Biochemist: This site on the DNA-binding protein HU from Mycoplasmatota is largely β-strand, mixing hydroxyls, charges and backbone groups with a tryptophan. How can a helical minibinder cover it without stranding polar atoms away from water?

The target is MNKRELIVAASENTGKPQVLIEEVFDEIQRLIIEELVKKNTVSISGFGTFWVIEKPESQRINYFTKEKIVVAAKTEPKFRFSNVFKAQVNRY

The starting binder is SKKEYIKFLIKELLKMMNYLVNTKEPSKEVIKLFKETAEELIEISDDQDDLDIVAALASSVKEDAEERGPEYMPELYKIVEDLLAKLD

Modelled complex:
């Protein structure tokens, strides 16, 4: 099931228009990303927690050429399912 | 306010997590402060979202310790394991 199929199913189950559901879902995604860009955390009860690890600039060496390569600093997004979410997936 | 203090402690915990996972030989003082900050959050917060954040940050420290190997700072590994056990 992809994003489009989820939106269709959510529309059918709630009676809300597909356009509305997609618009709100996209805004929630954007807000989560915006918080992680700011180096903040996002926690959604019953679902999961988003945070970041900030990786500093580093170097690696090409084994064959002995050339040093600079690996740029980056922000690595992380996610953890809540215990409630895991329990619901395993309910039987 | 209590809510603003909790937000401050979470930001501090996140900074300490990033220090711990990016530092080859992390300071024992920062390890102690991480533990104390996480324990204070567990004690004072009534919000499951805050506790889930503590668990998430502790899980990153645990994962990093596991990647470094079994002889890497067993005290830190035990601290984060105990924290995660409290949050289950």
């Amino acid at each position: 099931m992809n994003k489009r199929e989820l939106i269709v199913a959510a529309s059918e189950n709630t009676g809300k228009p597909q356009v509305l559901i997609e618009e709100v879902f996209d805004e929630i995604q954007r807000l989560i990303i915006e918080e992680l860009v700011k180096k903040n955390t996002v926690s959604i009860s019953g679902f999961g927690t988003f945070w970041v690890i900030e990786k500093p600039e580093s170097q690696r060496i090409n084994y064959f050429t002995k050339e040093k390569i600079v690996v740029a600093a980056k922000t690595e997004p992380k996610f953890r399912f809540s215990n409630v979410f895991k329990a619901q997936v395993n309910r039987y | 306010s209590k809510k603003e203090y909790i937000k401050f402690l979470i930001k501090e915990l996140l900074k300490m997590m990033n220090y711990l996972v990016n530092t080859k030989e992390p300071s024992k003082e920062v390890i102690k402060l991480f533990k104390e900050t996480a324990e204070e959050l567990i004690e004072i917060s009534d919000d499951q979202d805050d506790l889930d954040i503590v668990a998430a940050l502790a899980s990153s420290v645990k994962e990093d310790a596991e990647e470094r190997g079994p002889e890497y700072m067993p005290e830190l590994y035990k601290i984060v394991e105990d924290l995660l056990a409290k949050l289950d």

Structural biologist: All structures and effects here come from computation, not experiment. On binder helix 1, M17 rests against target I53, while N18 and N22 hydrogen-bond to the backbone of target E54. Helix 3 runs from target S43 and S45 across W51 to K78. Each mutant is compared with the parent, the best design so far.

Biochemist: Does L57I leave binding unchanged?

Structural biologist: Essentially yes, by prediction, so the parent stays. The helix 3 leucine touches target W51 and the isoleucine does not. Binder M17 now meets W51 and L14 meets target T41, perhaps compensating.

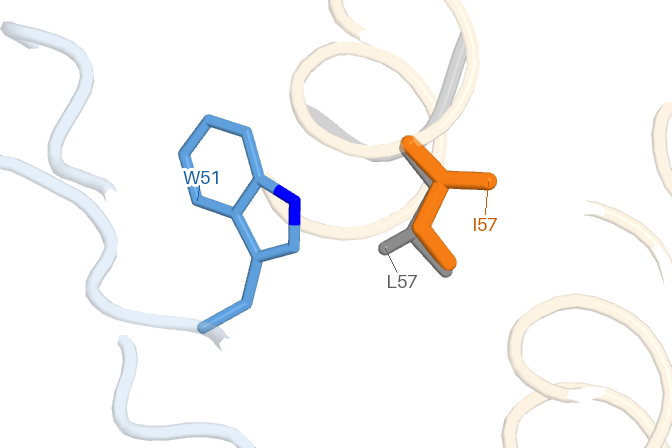
L57I beside target W51, with the old side chain gray, the new one orange and target residues blue. Here and below, any dashes link polar atoms that lie close in one sampled model; the text follows the consensus of the predictions, so the two can differ.

Biochemist: How does L14W/N18K affect recognition?

Structural biologist: Predicted recognition suffers badly, with no reliable placement of the binder. L14 only grazes the target around K39 and T41, so tryptophan may not fit, and lysine removes the amide bonding to target E54. Either could be responsible.

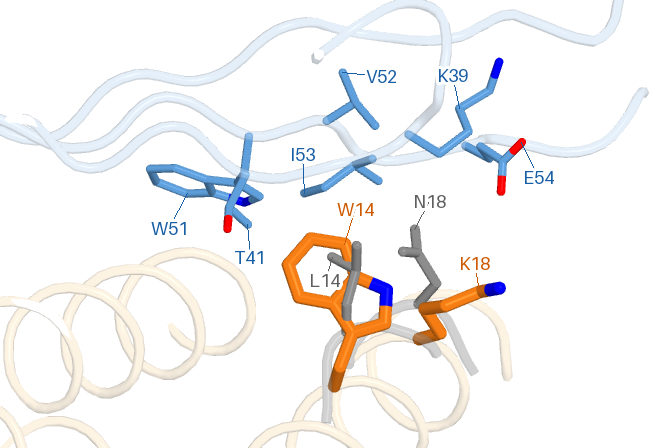
L14W/N18K near target K39, T41, W51 and E54.

Biochemist: Is V21P/N22S/D52H a better binder than the parent?

Structural biologist: No, it is predicted to be far poorer, and its position is uncertain. Binder V21 and D52 are marginal contacts, but proline could distort helix 1, and serine may fall short of target E54.

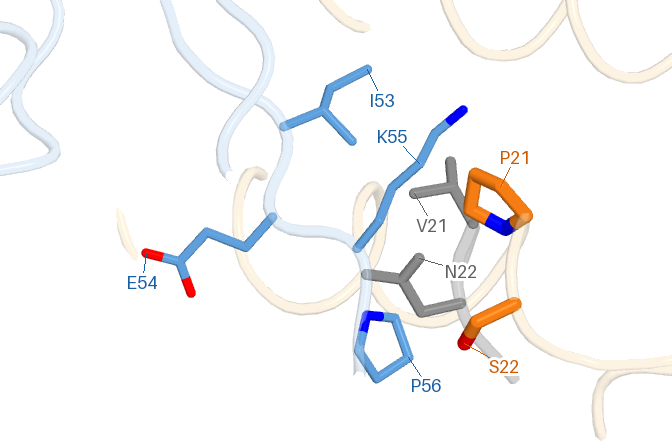
V21P and N22S near target I53, E54, K55 and P56.

Biochemist: Characterise the effect of V21E/L87F.

Structural biologist: Unfavourable: modelled binding drops, and the pose becomes doubtful. Binder V21 skims target I53, and L87 on helix 4 skims target N83. Such light contacts hardly explain the loss.

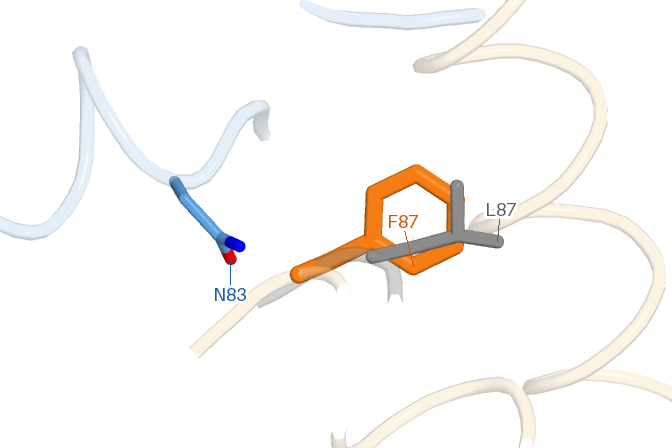
L87F beside target N83.

Biochemist: Does N18R bind less well than the parent?

Structural biologist: Yes, much less well in the prediction, with no dependable pose. This substitution isolates binder N18. Its short amide probably meets the backbone of target E54 at a distance that the long, charged arginine cannot match.

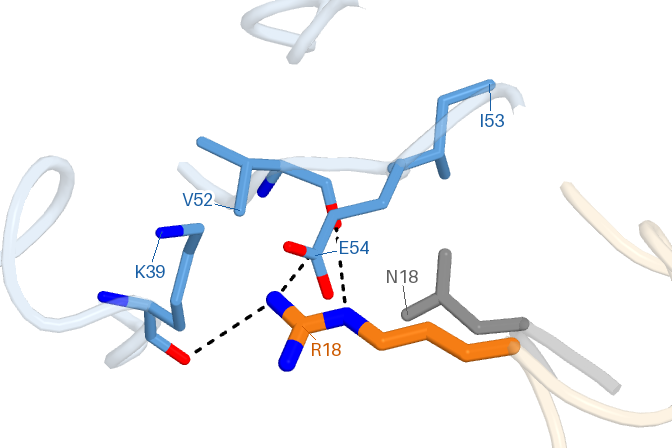
N18R near target K39, V52, I53 and E54.

Biochemist: How does N22R stack up?

Structural biologist: Behind the parent in predicted binding, again without a trustworthy pose. One helical turn beyond N18, binder N22 bonds to the same target residue and leans on target P56. A compact amide seems better suited to doing both.

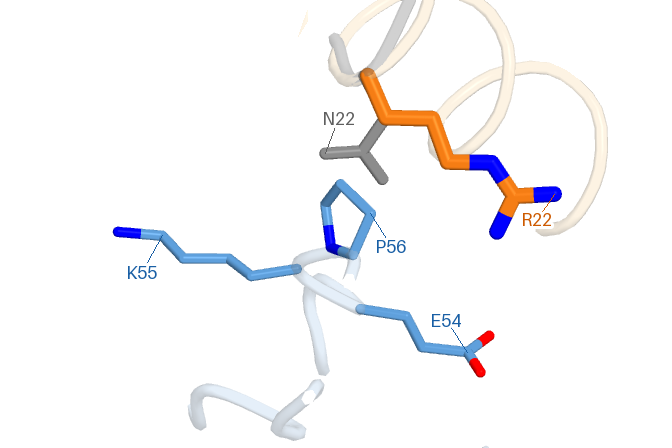
N22R near target E54, K55 and P56.

Biochemist: Does M17R/I53L/S59A leave binding unchanged?

Structural biologist: No, computed binding falls sharply and the placement is unresolved. Arginine puts charge where methionine covers target I53, and leucine reshapes the binder's contact with target T41 and S43. Binder S59 is peripheral, but the effects cannot be separated.

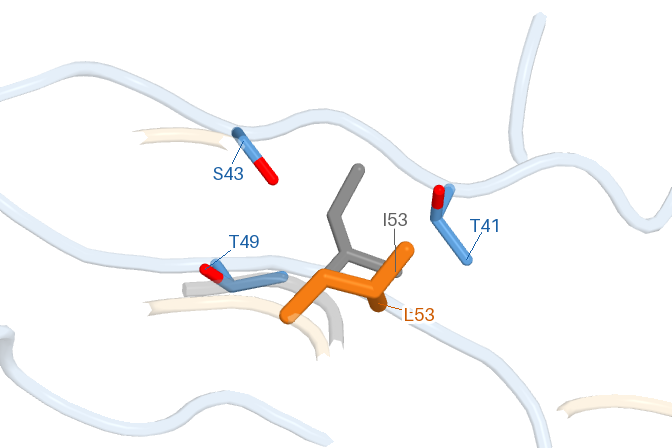
I53L near target T41, S43 and T49.

Biochemist: What does L14R/N18K/N22K do to recognition?

Structural biologist: Recognition is predicted to suffer greatly, and no convincing complex emerges. Both amides that bond to target E54 go, and the added positive charge near target K39 and K55 may also be repelled.

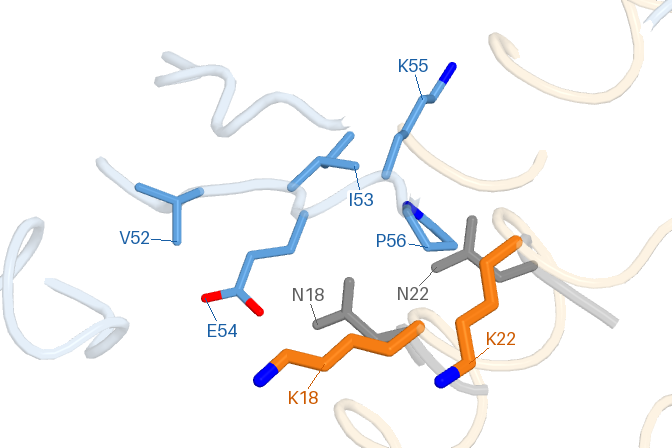
N18K and N22K along target V52 to P56.

Biochemist: Is L57Y a better binder than the parent?

Structural biologist: Yes, by prediction, and it becomes the parent. Tyrosine keeps leucine's contact with target W51 and also reaches target T41, packing against it and hydrogen-bonding. A ring tipped with a hydroxyl plausibly suits this half-aromatic, half-polar patch, even though binder D49 loses its backbone bond to target S43.

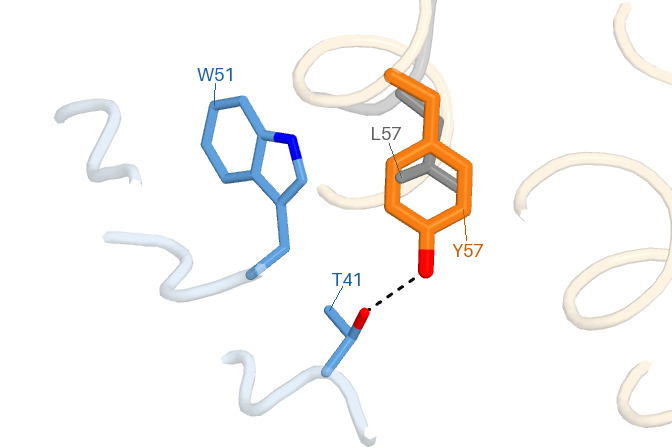
L57Y with target T41 and W51.

Biochemist: Characterise the effect of Y57L/A58L/M73N.

Structural biologist: Strongly unfavourable for predicted binding. Leucine keeps target W51 but gives up T41, and the salt bridge from binder E63 to target K78 disappears. Binder positions 58 and 73 make no lasting target contact before or after, so any harm from them is probably indirect.

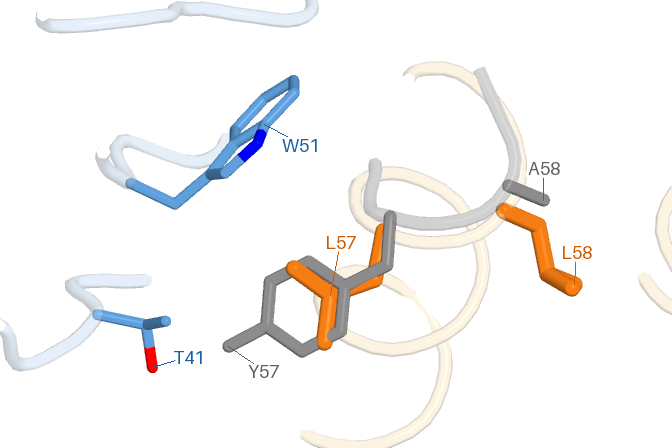
Y57L and A58L with target T41 and W51.

Biochemist: Does L14Q/D49N bind less well than the parent?

Structural biologist: No, it is predicted to bind better and takes over as parent. Glutamine turns a glancing contact into a hydrogen bond with the backbone of target K39. Asparagine keeps aspartate's bonds to target S43 and S45 without the charge, and the backbone bond to S43 returns. Binder M17 also gains target W51. Neutral amides may suit these polar edges, though neither substitution can take sole credit.

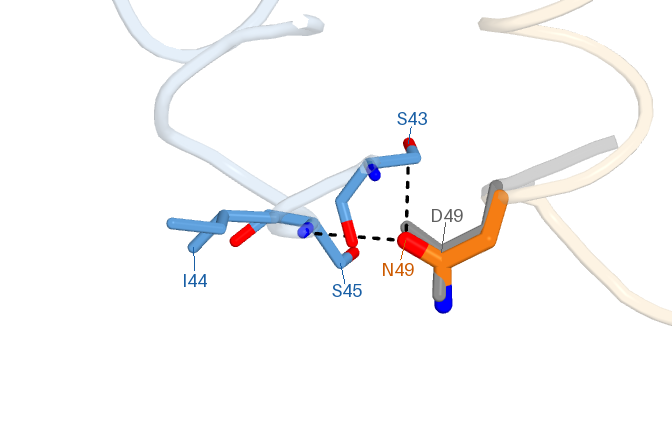
D49N with target S43, I44 and S45.

Biochemist: How does E63D compare with that parent?

Structural biologist: Roughly level in modelled binding, so it is not kept. The shorter acid on helix 3 loses the salt bridge to target K78, suggesting that this pairing contributes little.

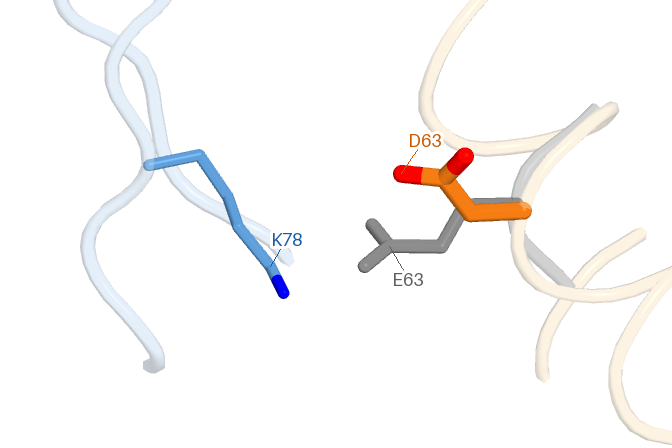
E63D beside target K78.

Biochemist: Does N22Y/A56W/Y57I leave binding unchanged?

Structural biologist: No, predicted binding drops steeply, with no secure pose. The binder gives up an amide facing target E54 and the hydroxyl facing T41. Tryptophan may also crowd target T49 and W51, where binder A56 sits closely.

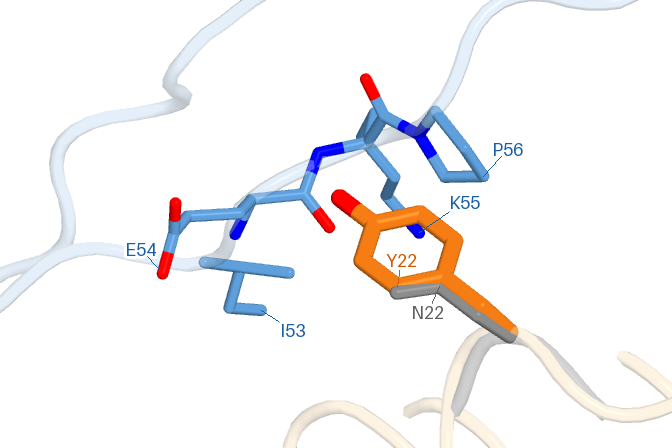
N22Y laid onto the parent's pose, near target I53 to P56.

Biochemist: How does V21I/D88N affect recognition?

Structural biologist: Predicted recognition looks essentially the same, and the parent stands. Binder I21 still only brushes target I53. The terminal N88 gains a hydrogen bond to target N83, apparently worth little.

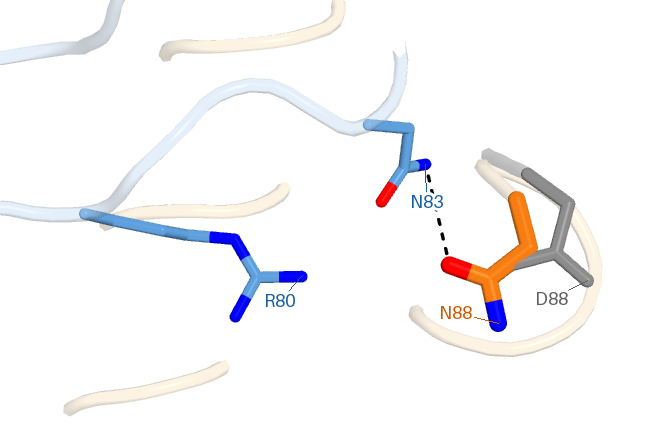
D88N near target R80 and N83.

Biochemist: Is D52W a better binder than the parent?

Structural biologist: No, the prediction makes it poorer. Aspartate scarcely meets the target, whereas tryptophan lies against target S82 and N83. However, binder N49 loses its backbone bond to target S43, so the bulk may nudge helix 3 out of place.

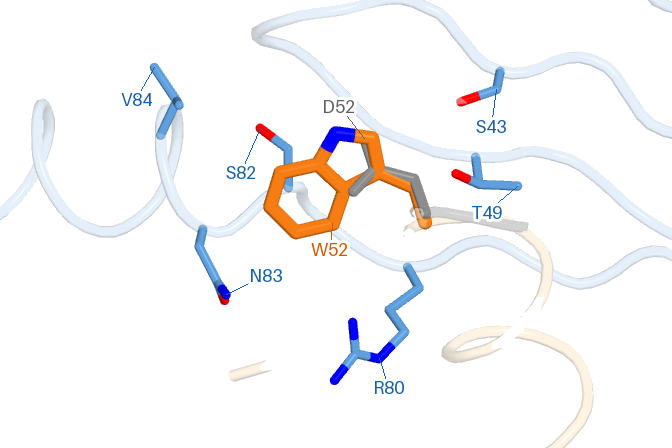
D52W near target S43, T49, R80, S82 and N83.

Biochemist: Characterise the effect of N49S/A56R.

Structural biologist: Very unfavourable for computed binding, and the pose is unreliable. Serine may not span target S43 and S45 as asparagine does, while arginine brings bulk and charge against target T49 and W51.

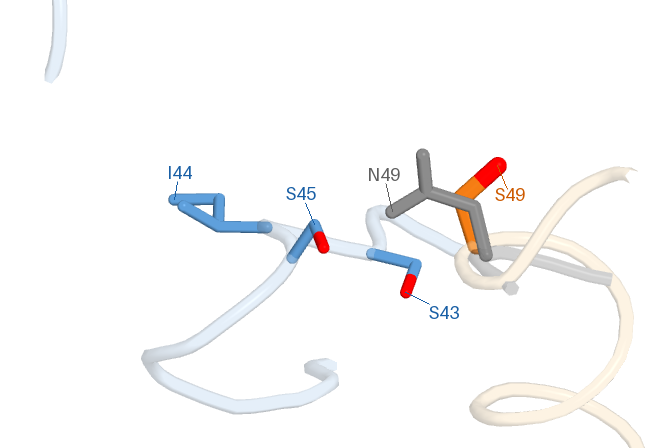
N49S laid onto the parent's pose, near target S43, I44 and S45.

Biochemist: Does N18D/I53L bind less well than the parent?

Structural biologist: Yes, far less well by prediction, with no settled placement. Aspartate resembles asparagine in shape but cannot donate a side-chain hydrogen bond, which the backbone of target E54 may require. Leucine also alters the branching against target T41 and S43, so the cause remains open.

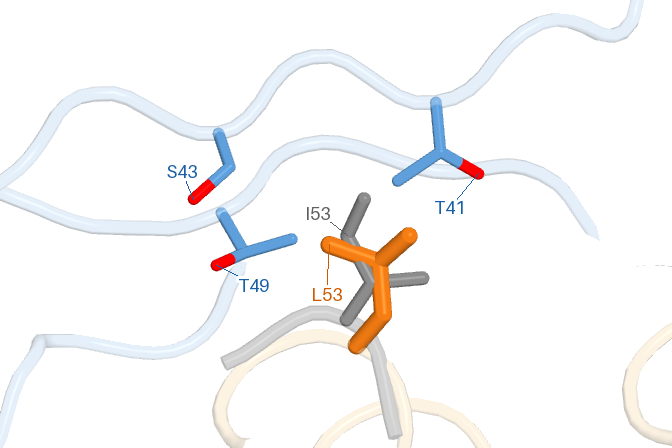
I53L beside target T41, S43 and T49.

Biochemist: How does N49I/L84E stack up?

Structural biologist: Behind the parent in predicted binding. Isoleucine still touches target S45 but loses every hydrogen bond there and at S43, a plausible cost. On helix 4, E84 loses leucine's faint contact with target R80, and L87 loses its backbone bond to target N83.

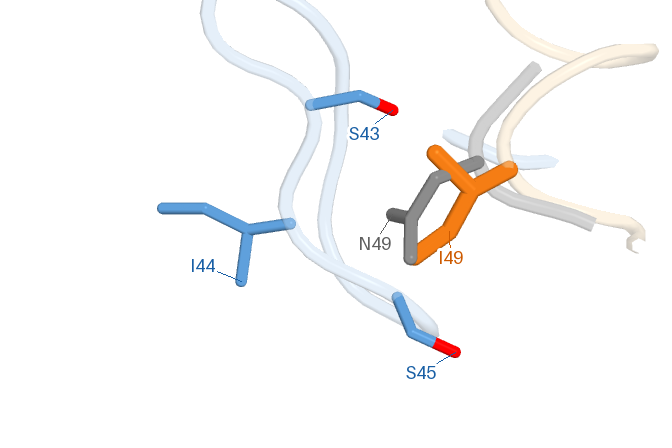
N49I with target S43, I44 and S45.

Biochemist: Does V21I/A65I/D88N leave binding unchanged?

Structural biologist: No, predicted binding goes up, making this the parent. Binder I21 and N88 merely graze target I53 and N83. Since V21I/D88N alone is level, A65I appears to make the difference, yet position 65 has no sustained target contact. It might steady helix 3, but the contacts do not explain the gain.

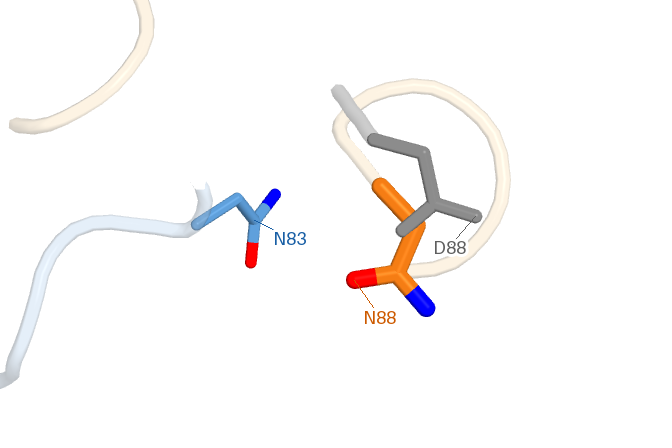
D88N beside target N83.

Biochemist: Which design is best overall?

Structural biologist: That one, carrying L14Q/V21I/D49N/L57Y/A65I/D88N. Its predicted binding is far better than the starting binder's, and its interface is modelled with confidence.

Its sequence is SKKEYIKFLIKELQKMMNYLINTKEPSKEVIKLFKETAEELIEISDDQNDLDIVAAYASSVKEDIEERGPEYMPELYKIVEDLLAKLN

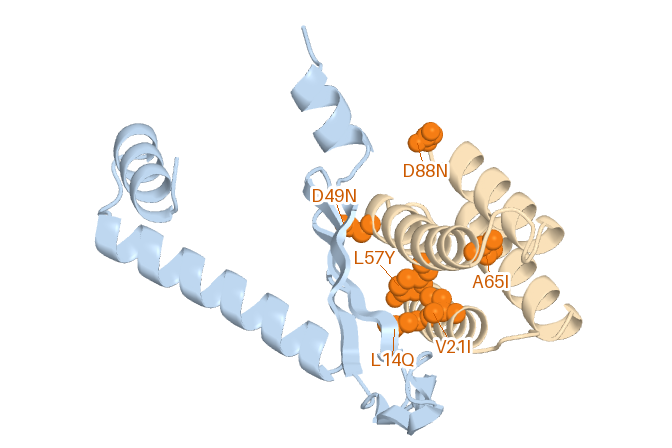
The final complex, with the target pale blue, the binder pale orange and side chains differing from the start as orange spheres.

Biochemist: So what does this target want from a binder?

Structural biologist: The predictions favour neutral amides along its polar edges: binder N18 and N22 at the backbone of target E54, Q14 at the backbone of K39, and N49 at S43 and S45. Binder K11 adds bonds to target K39 and N40. Around target W51, they favour the nonpolar M17, the small A56, the hydroxyl of S60 and a Y57 that also reaches target T41. Binder I53 covers target T41 and S43, and isoleucine at 65 seems to help indirectly. The salt bridge to target K78 looks dispensable.

They argue against arginine at binder positions 18 and 22 and tryptophan at 52. On weaker evidence from combined substitutions, they also discourage bulk at 56, leucine at 53, proline in helix 1 and a nonpolar side chain at 49.